# Varying an antibody against a Streptomyces DUF3562 protein

The target was a DUF3562 domain-containing protein from Streptomyces, possibly a single domain of it. Its site spanned helices and a loop, mixing hydrophobic and charged side chains.

Target sequence: MHGHKAPEETERDAVLTVAERLKAVYAGRCAPEEIDAAVATAYAALRDRPVRAFIPVLVERRVRRMLKGPAN

Starting antibody Fv: VH: QVQLVQSGAEVKKPGASVKVSCKASGYDFTGAYINWMRQAPGQGLEWMGWINANSGEPTYADKFQGRVTFTLDTSISTAYMELSRLRSDDTAVYYCARWLQDVDLLFIMDIWGQGTLVTVSS VL: DVVMTQSPLSLPVTLGQPASISCRSSQSLVDNFGDTFLHWYLQKPGQSPQLLIYEVSNRASGVPDRFSGSGSGTDFTLKISRVEAEDVGVYYCMQILSSPFTFGQGTKLEIK

Modelled complex:
């Protein structure tokens, strides 16, 4: 079936795209496994958030904060 | 330049339907959501819902569920809002606005259409 | 639905004087990640709304620095340090935490 994905599948693909972008941005600073774990943690923390269209942005914002730490 | 241009004013009788168009230019139409709002004369803004221009999936505010339909024609970068079973209290200016699905901009409606007055009177 | 309550609803101001608009939400707009789902829009007479402040305190492009936003949780404030004639219009706060997205009733700013 071409052209349509279930909303949950579309959301998950967008979050995976975020993970891949973060791996590229943090190459040499964070292991890919660390980024995957941070993305999974952030995504799980948003499972009850009512506006699902915001999830990819919220995941990326949260992971960037986690990887930078308390900003020193 | 980024624009949303809406169709012209409509006068309708109670019980009829109206379909308002919103044509986008200057950006990747499928990279955004199109929101629909309305504003009754002398009143505040009311969000009616949105449509994902990539997937075509609409979301409707509960108040309008069952009466409003959002559709797209991506070949001409145009979104549509159809409101059925019109009542006099549906008289309002109807606006479309984009929400660009971008990492840094997903939380804003930065570009609005000029508005479409729909008058419902007997 | 999240109810957004603005005060005052009518705000006559002398040119060059400050203005302050309050917006309260029926529930917290701050999440556990530190994001706050509150924007301000201005609708000038005869125009479509335009984005003014996003995420409480960030000015949209082209918005003068005499506009500032602040607040947290359920209480938010928009301030104009020195009102100019071009600032007349209706100011709306808007929450985007949950569907349906909701606006305050609007605050009409007028020059007296």
């Amino acid at each position: 079936m071409h052209g349509h994905k279930a909303p949950e599948e579309t959301e998950r693909d967008a979050v995976l795209t975020v993970a891949e972008r973060l791996k590229a941005v943090y190459a040499g600073r964070c292991a890919p496994e660390e980024i995957d774990a941070a993305v999974a943690t952030a995504y799980a923390a948003l499972r009850d958030r009512p506006v699902r269209a915001f999830i990819p942005v919220l995941v990326e914002r949260r992971v960037r904060r986690m990887l930078k730490g308390p900003a020193n | 330049q980024v624009q949303l241009v809406q169709s012209g004013a409509e006068v309708k009788k109670p019980g009829a339907s109206v379909k308002v168009s919103c044509k986008a230019s200057g950006y990747d139409f499928t990279g955004a959501y199109i929101n629909w709002m309305r504003q009754a004369p002398g009143q505040g803004l009311e969000w009616m819902g949105w449509i994902n221009a990539n997937s075509g999936e609409p979301t409707y505010a509960d108040k309008f569920q069952g009466r409003v339909t959002f559709t797209l024609d991506t070949s001409i970068s145009t979104a549509y809002m159809e409101l059925s079973r019109l009542r006099s209290d549906d008289t309002a200016v109807y606006y479309c606005a984009r929400w660009l699905q971008d990492v840094d901009l997903l939380f804003i409606m930065d570009i609005w259409g000029q508005g479409t007055l729909v008058t419902v009177s007997s | 639905d999240v109810v957004m309550t603005q005060s005052p609803l009518s705000l006559p101001v002398t040119l060059g004087q400050p203005a302050s608009i309050s917006c309260r939400s029926s529930q917290s707009l701050v999440d556990n990640f530190g994001d706050t789902f509150l924007h301000w829009y201005l609708q000038k007479p005869g125009q479509s709304p335009q984005l003014l402040i996003y995420e409480v305190s960030n000015r949209a492009s082209g918005v003068p620095d005499r506009f500032s936003g602040s607040g947290s949780g359920t209480d938010f404030t928009l301030k104009i340090s020195r009102v100019e004639a071009e600032d007349v219009g209706v100011y709306y706060c808007m929450q985007i935490l949950s569907s349906p997205f909701t606006f305050g009733q609007g605050t009409k700013l007028e020059i007296k």

Every structure and binding effect described here was computed rather than measured. Numbering runs sequentially along each chain. Each mutant was built on and compared with the parent sequence, the best design at that point.

## 1. Heavy-chain p.Trp50Ile + p.Phe107Val

Trp50 in CDR-H2 lay against target Val51, Ala53 and Phe54, while Phe107 in CDR-H3 met Phe54, Val57 and Leu58. The mutant ranked far lower and could not be placed reliably. Shrinking both aromatics probably left this hydrophobic patch poorly covered.

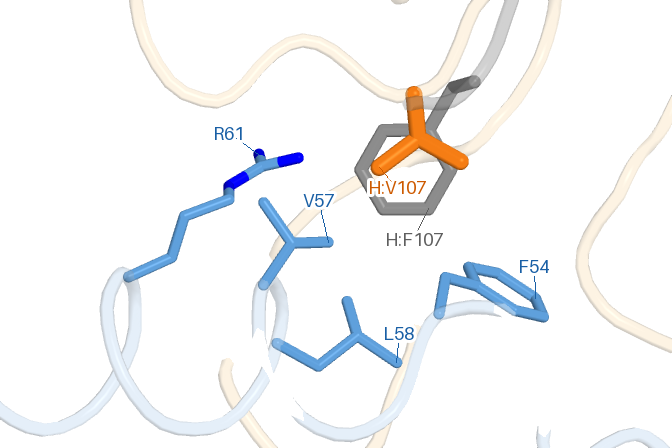
Heavy-chain p.Phe107Val (old side chain gray, new orange) with target Phe54, Val57 and Leu58 (blue). Dashes in these pictures mark polar contacts in a single prediction; only those that persist from model to model count as bonds in the text.

## 2. Light-chain p.Asp35Tyr + p.Ile96Arg

Asp35 in CDR-L1 formed salt bridges with target Arg61 and Arg65, and Ile96 in CDR-L3 touched Phe54. The predicted effect was strongly negative, with no dependable pose. Placing a charge against the target's phenyl ring may have been costly, although neither mutation was tested alone.

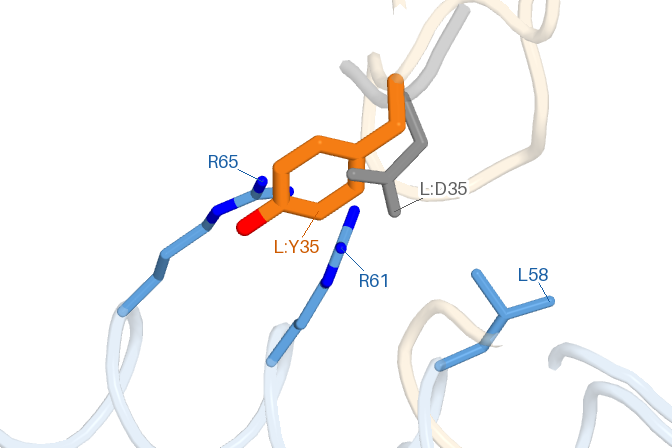
Light-chain p.Asp35Tyr, overlaid on the parent pose, with target Leu58, Arg61 and Arg65.

## 3. Heavy-chain p.Ser55Ile + p.Val103Asp

Ser55 in CDR-H2 had no stable contact, whereas Val103 in CDR-H3 rested on target Glu60. This pair was predicted to bind much worse. Its geometry was uncertain, but repulsion between aspartate and Glu60 was a plausible contributor.

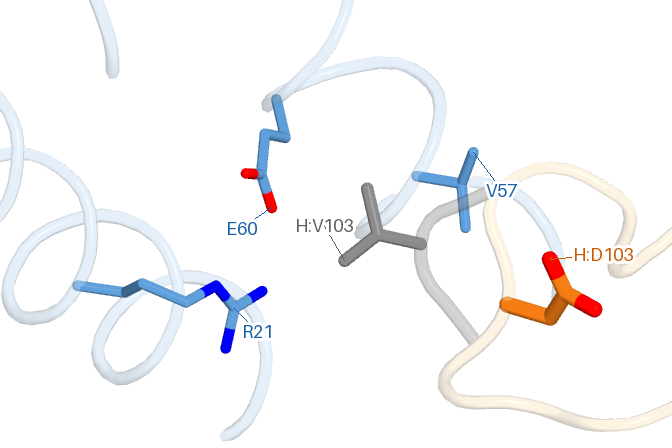
Heavy-chain p.Val103Asp, overlaid on the parent pose, with target Val57 and Glu60.

## 4. Light-chain p.Glu55Gln + p.Phe101Trp

Glu55 in CDR-L2 made a salt bridge with target Arg61, and Phe101 in CDR-L3 contacted Val51 and Phe54. The ranking fell sharply, and no trustworthy pose emerged. Even conservative exchanges can matter: glutamine lacks the bridging charge, and tryptophan may have been too bulky.

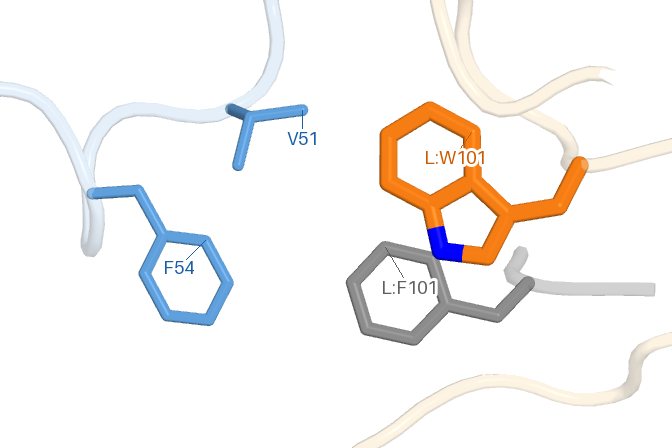
Light-chain p.Phe101Trp with target Val51 and Phe54.

## 5. Heavy-chain p.Val103Arg + p.Leu106Met

In CDR-H3, Val103 touched target Glu60 and Leu106 touched Val57. The mutant ranked lower. Yet Arg103 formed a salt bridge with target Glu60 and reached Arg64, while Met106 spanned Val57, Leu58 and Arg61. These richer contacts did not explain the loss, though nearby target arginines may have disfavored another positive charge.

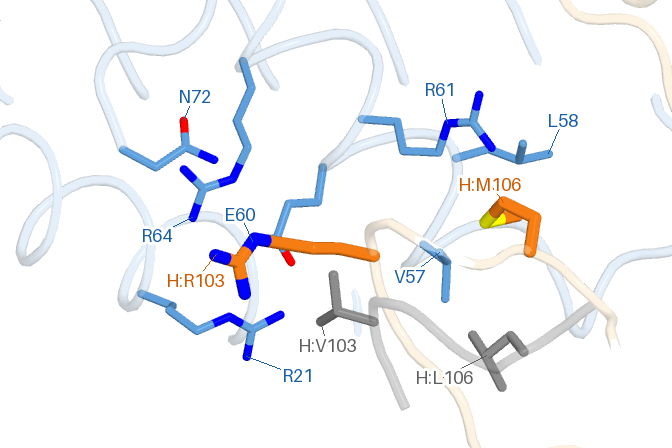
Heavy-chain p.Val103Arg + p.Leu106Met with target Val57, Leu58, Glu60, Arg61 and Arg64.

## 6. Heavy-chain p.Asp104Ser + p.Phe107Arg

Asp104 in CDR-H3 lacked a consistent partner, while Phe107 covered target Phe54, Val57 and Leu58. Predicted binding was far worse, and the pose was unresolved. As in mutant 1, losing the ring from this hydrophobic surface was a likely but unisolated cause.

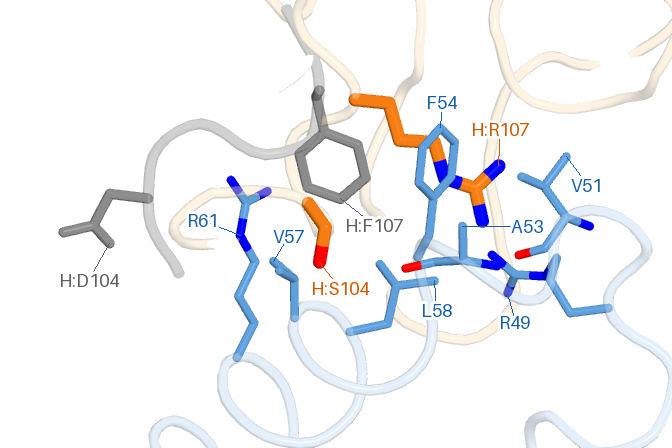
Heavy-chain p.Asp104Ser + p.Phe107Arg, overlaid on the parent pose, with target Phe54, Val57, Leu58 and Arg61.

## 7. Heavy-chain p.Gln101Pro

Gln101 in CDR-H3 only grazed target Ala53. The mutant ranked higher and replaced the starting design as the parent sequence.

Pro101 merely brushed target Val57, but its neighbors shifted. Heavy-chain Asp104 gained a backbone hydrogen bond to target Arg61, and Leu106 reached Phe54 and Leu58. Heavy-chain Phe107 released target Val57 and Leu58, and light-chain Phe33 released Ala42. Proline restricts the backbone, so it probably helped by shaping the loop.

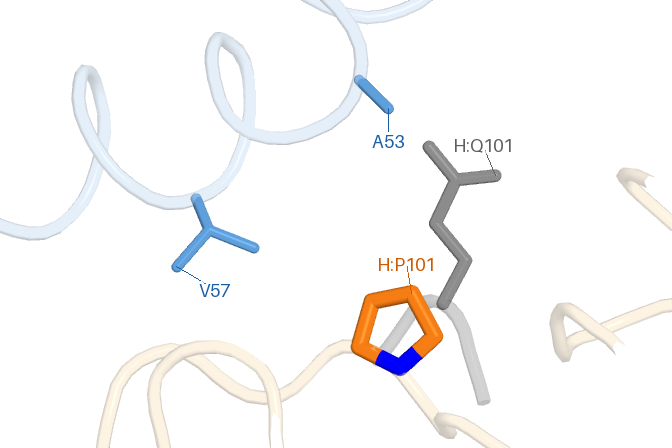
Heavy-chain p.Gln101Pro with target Ala53 and Val57.

## 8. Heavy-chain p.Tyr33Leu

Tyr33 in CDR-H1 sat against target Ala53. The predicted effect was negative. Leucine scarcely reached Ala53, and heavy-chain Asp104 lost its hydrogen bond, although Leu106 gained target Val57. A broad ring apparently covered the small alanine better.

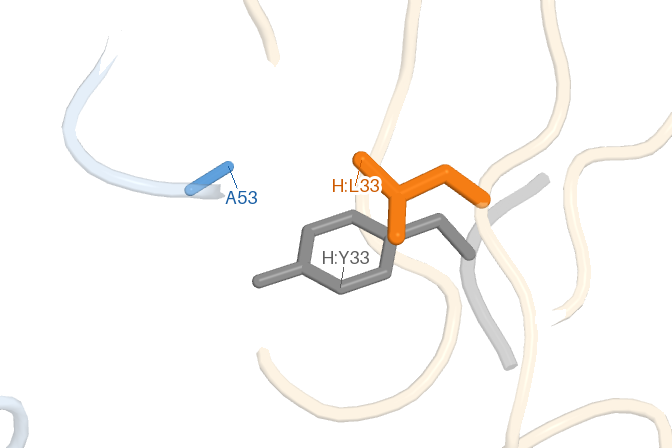
Heavy-chain p.Tyr33Leu with target Ala53.

## 9. Light-chain p.Leu97Asn + p.Ser99Leu

In CDR-L3, Leu97 skimmed target Pro50 and Val51, and Ser99 skimmed Val51. Predicted to bind better, this mutant became the parent sequence. Asn97 hydrogen-bonded to target Arg49, which lost its salt bridge to light-chain Asp31, and Leu99 settled against target Val51. Either the polar or the hydrophobic match could have supplied the gain.

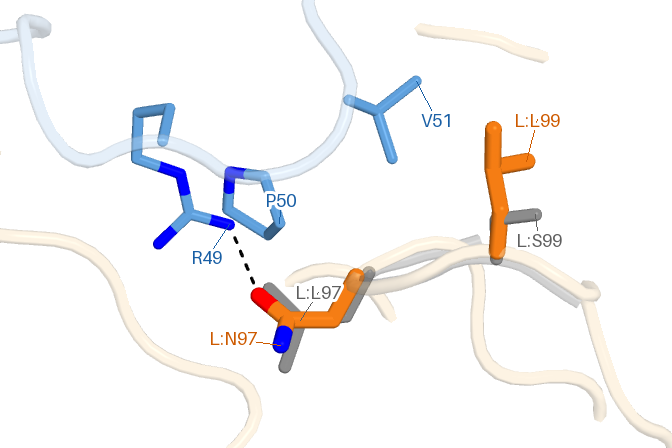
Light-chain p.Leu97Asn + p.Ser99Leu with target Arg49, Pro50 and Val51.

## 10. Heavy-chain p.Tyr33Leu + p.Pro101Leu

Tyr33 covered target Ala53, and Pro101 lightly touched Val57. The combination ranked lower. Leu33 made no lasting contact, and Leu101 met target Phe54 while heavy-chain Trp50 and Leu106 lost it, among other shifts. Since p.Tyr33Leu had already been unfavorable alone, the cost of removing proline remained unclear.

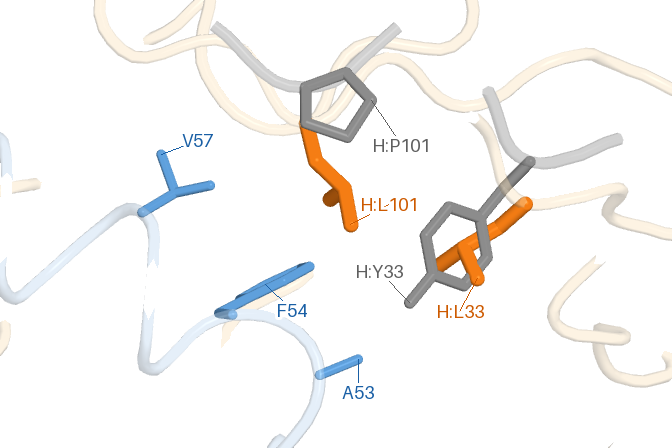
Heavy-chain p.Tyr33Leu + p.Pro101Leu with target Ala53, Phe54 and Val57.

## 11. Heavy-chain p.Asp102Val + light-chain p.Val30Gln

Asp102 in CDR-H3 hardly reached target Val57, and Val30 in CDR-L1 had no regular partner. The predicted effect was neutral, so the parent sequence stayed. Both replacements remained peripheral, which probably explained the tolerance, although light-chain Phe37 lost target Leu58.

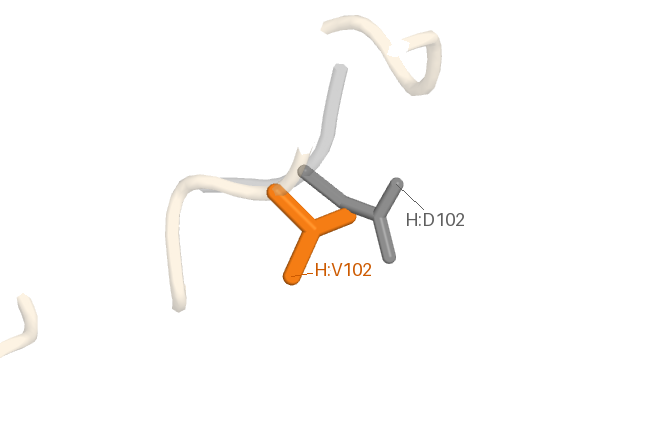
Heavy-chain p.Asp102Val, with no target residue close enough to draw.

## 12. Light-chain p.Asp35Tyr + p.Asn97Tyr

Asp35 paired with target Arg61 and Arg65, and Asn97 hydrogen-bonded to Arg49. The mutant ranked about level and was not kept.

Tyr35 lay along target Leu58, Arg61 and Arg65, hydrogen-bonding to the last. Tyr97 contacted target Arg49 and Pro50, with a backbone hydrogen bond to Arg49. These interactions may have offset the lost salt bridges. Tolerance of Tyr35 here also cast suspicion on p.Ile96Arg in mutant 2.

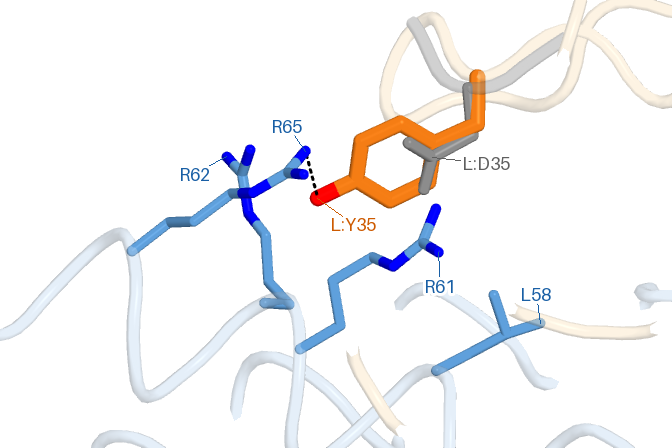
Light-chain p.Asp35Tyr with target Leu58, Arg61 and Arg65.

## 13. Heavy-chain p.Asp28Thr + p.Trp99Ser

Asp28 in CDR-H1 made no persistent contact, while Trp99 in CDR-H3 pressed against target Ala53 and Phe54. The predicted effect was positive, and both mutations entered the parent sequence.

Neither new residue engaged the target steadily. Heavy-chain Leu106 gained target Arg61, Phe107 regained Val57, and light-chain Asn32 hydrogen-bonded to the backbone of target Ala45. Heavy-chain Trp50 and light-chain Leu99 lost target Val51. Removing tryptophan's bulk may have let the loops resettle, but p.Asp28Thr could also have contributed.

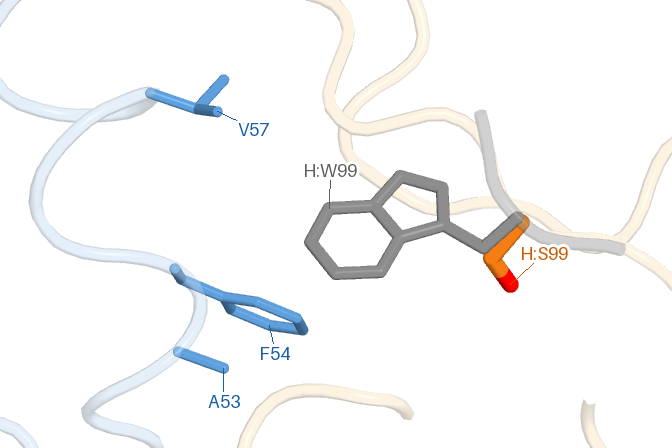
Heavy-chain p.Trp99Ser with target Ala53, Phe54 and Val57.

## 14. Heavy-chain p.Trp50Tyr + p.Asp104Glu

Trp50 covered target Ala53 and Phe54, while Asp104 just reached Arg61. This mutant was predicted to bind worse. Tyr50 only grazed target Val51 and Ala53, and Glu104 stayed marginal. Light-chain Leu99 recovered target Val51, but reduced coverage by the smaller ring probably mattered more.

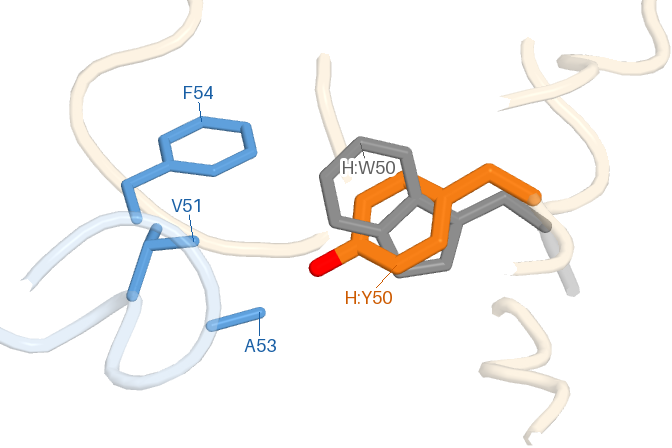
Heavy-chain p.Trp50Tyr with target Val51, Ala53 and Phe54.

## 15. Heavy-chain p.Pro101His

Pro101 made glancing contact with target Val57. With histidine, the design ranked lower. Contacts were unchanged and offered no explanation, although the result fitted a role for proline in holding the loop's shape.

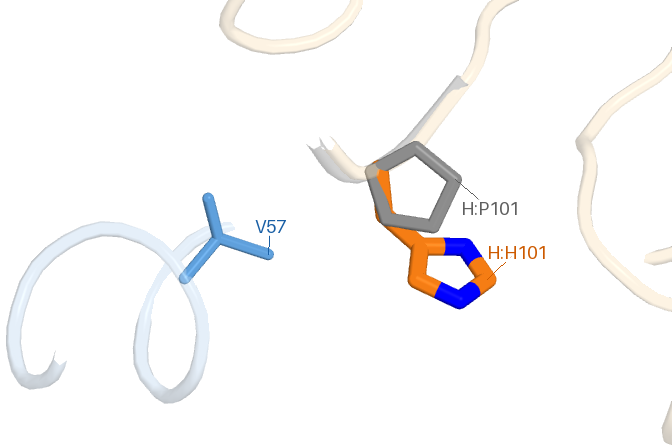
Heavy-chain p.Pro101His with target Val57.

## 16. Heavy-chain p.Val103Gln

Val103 touched target Glu60 and Arg61, and its backbone hydrogen-bonded to Arg61. Predicted binding was essentially unchanged, and the parent sequence stood. Gln103 preserved those contacts and added target Arg64. Together with mutants 3 and 5, this tentatively suggested that uncharged residues suited this mixed-charge surface.

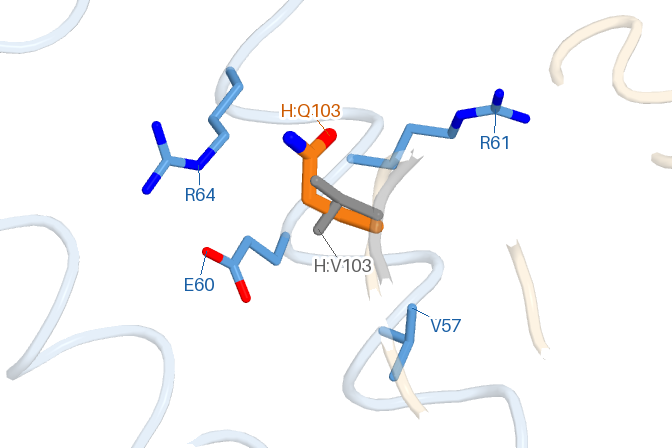
Heavy-chain p.Val103Gln with target Glu60, Arg61 and Arg64.

## The resulting design

Mutant 13 was best overall, carrying heavy-chain p.Asp28Thr + p.Trp99Ser + p.Gln101Pro and light-chain p.Leu97Asn + p.Ser99Leu. It ranked far higher than the start, and its interface was modelled with moderate confidence.

Final sequence: VH: QVQLVQSGAEVKKPGASVKVSCKASGYTFTGAYINWMRQAPGQGLEWMGWINANSGEPTYADKFQGRVTFTLDTSISTAYMELSRLRSDDTAVYYCARSLPDVDLLFIMDIWGQGTLVTVSS VL: DVVMTQSPLSLPVTLGQPASISCRSSQSLVDNFGDTFLHWYLQKPGQSPQLLIYEVSNRASGVPDRFSGSGSGTDFTLKISRVEAEDVGVYYCMQINSLPFTFGQGTKLEIK

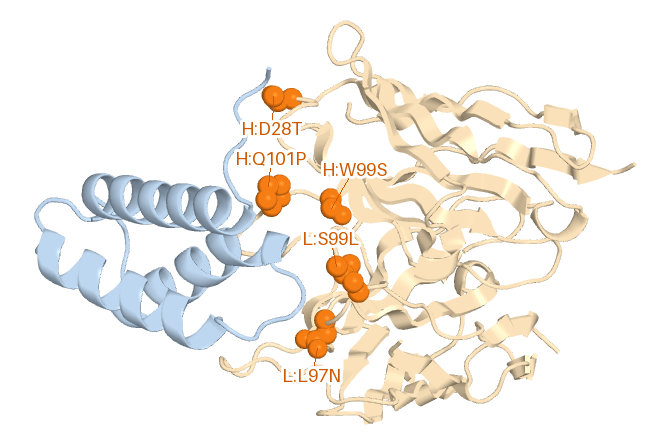
The final complex, with the target pale blue, the binder pale orange and side chains differing from the start as orange spheres.

## What this target wants

The predictions favored hydrophobic coverage around target Ala53, Phe54, Val57 and Leu58. This came from aromatics at heavy-chain 33, 50 and 107 and light-chain 37 and 101, supported by heavy-chain Leu106 and light-chain Ile96. CDR-H3 fared best with proline at 101 and an uncharged residue at 103, and it did not need tryptophan at 99.

Around that core, light-chain Glu55 and Asp35 offered acids to target Arg61, with Asp35 also reaching Arg65, though tyrosine at 35 was tolerated in one pairing. Light-chain Asn97 and Asn32 supplied hydrogen bonds to target Arg49 and Ala45, and Phe33 covered the helical surface around target Leu46.

The predictions argued against shrinking heavy-chain Tyr33, Trp50 or Phe107, putting charge into the hydrophobic patch, or neutralizing light-chain Glu55 while enlarging Phe101. Much of that evidence came from paired mutations, and extra contacts alone did not ensure a higher rank.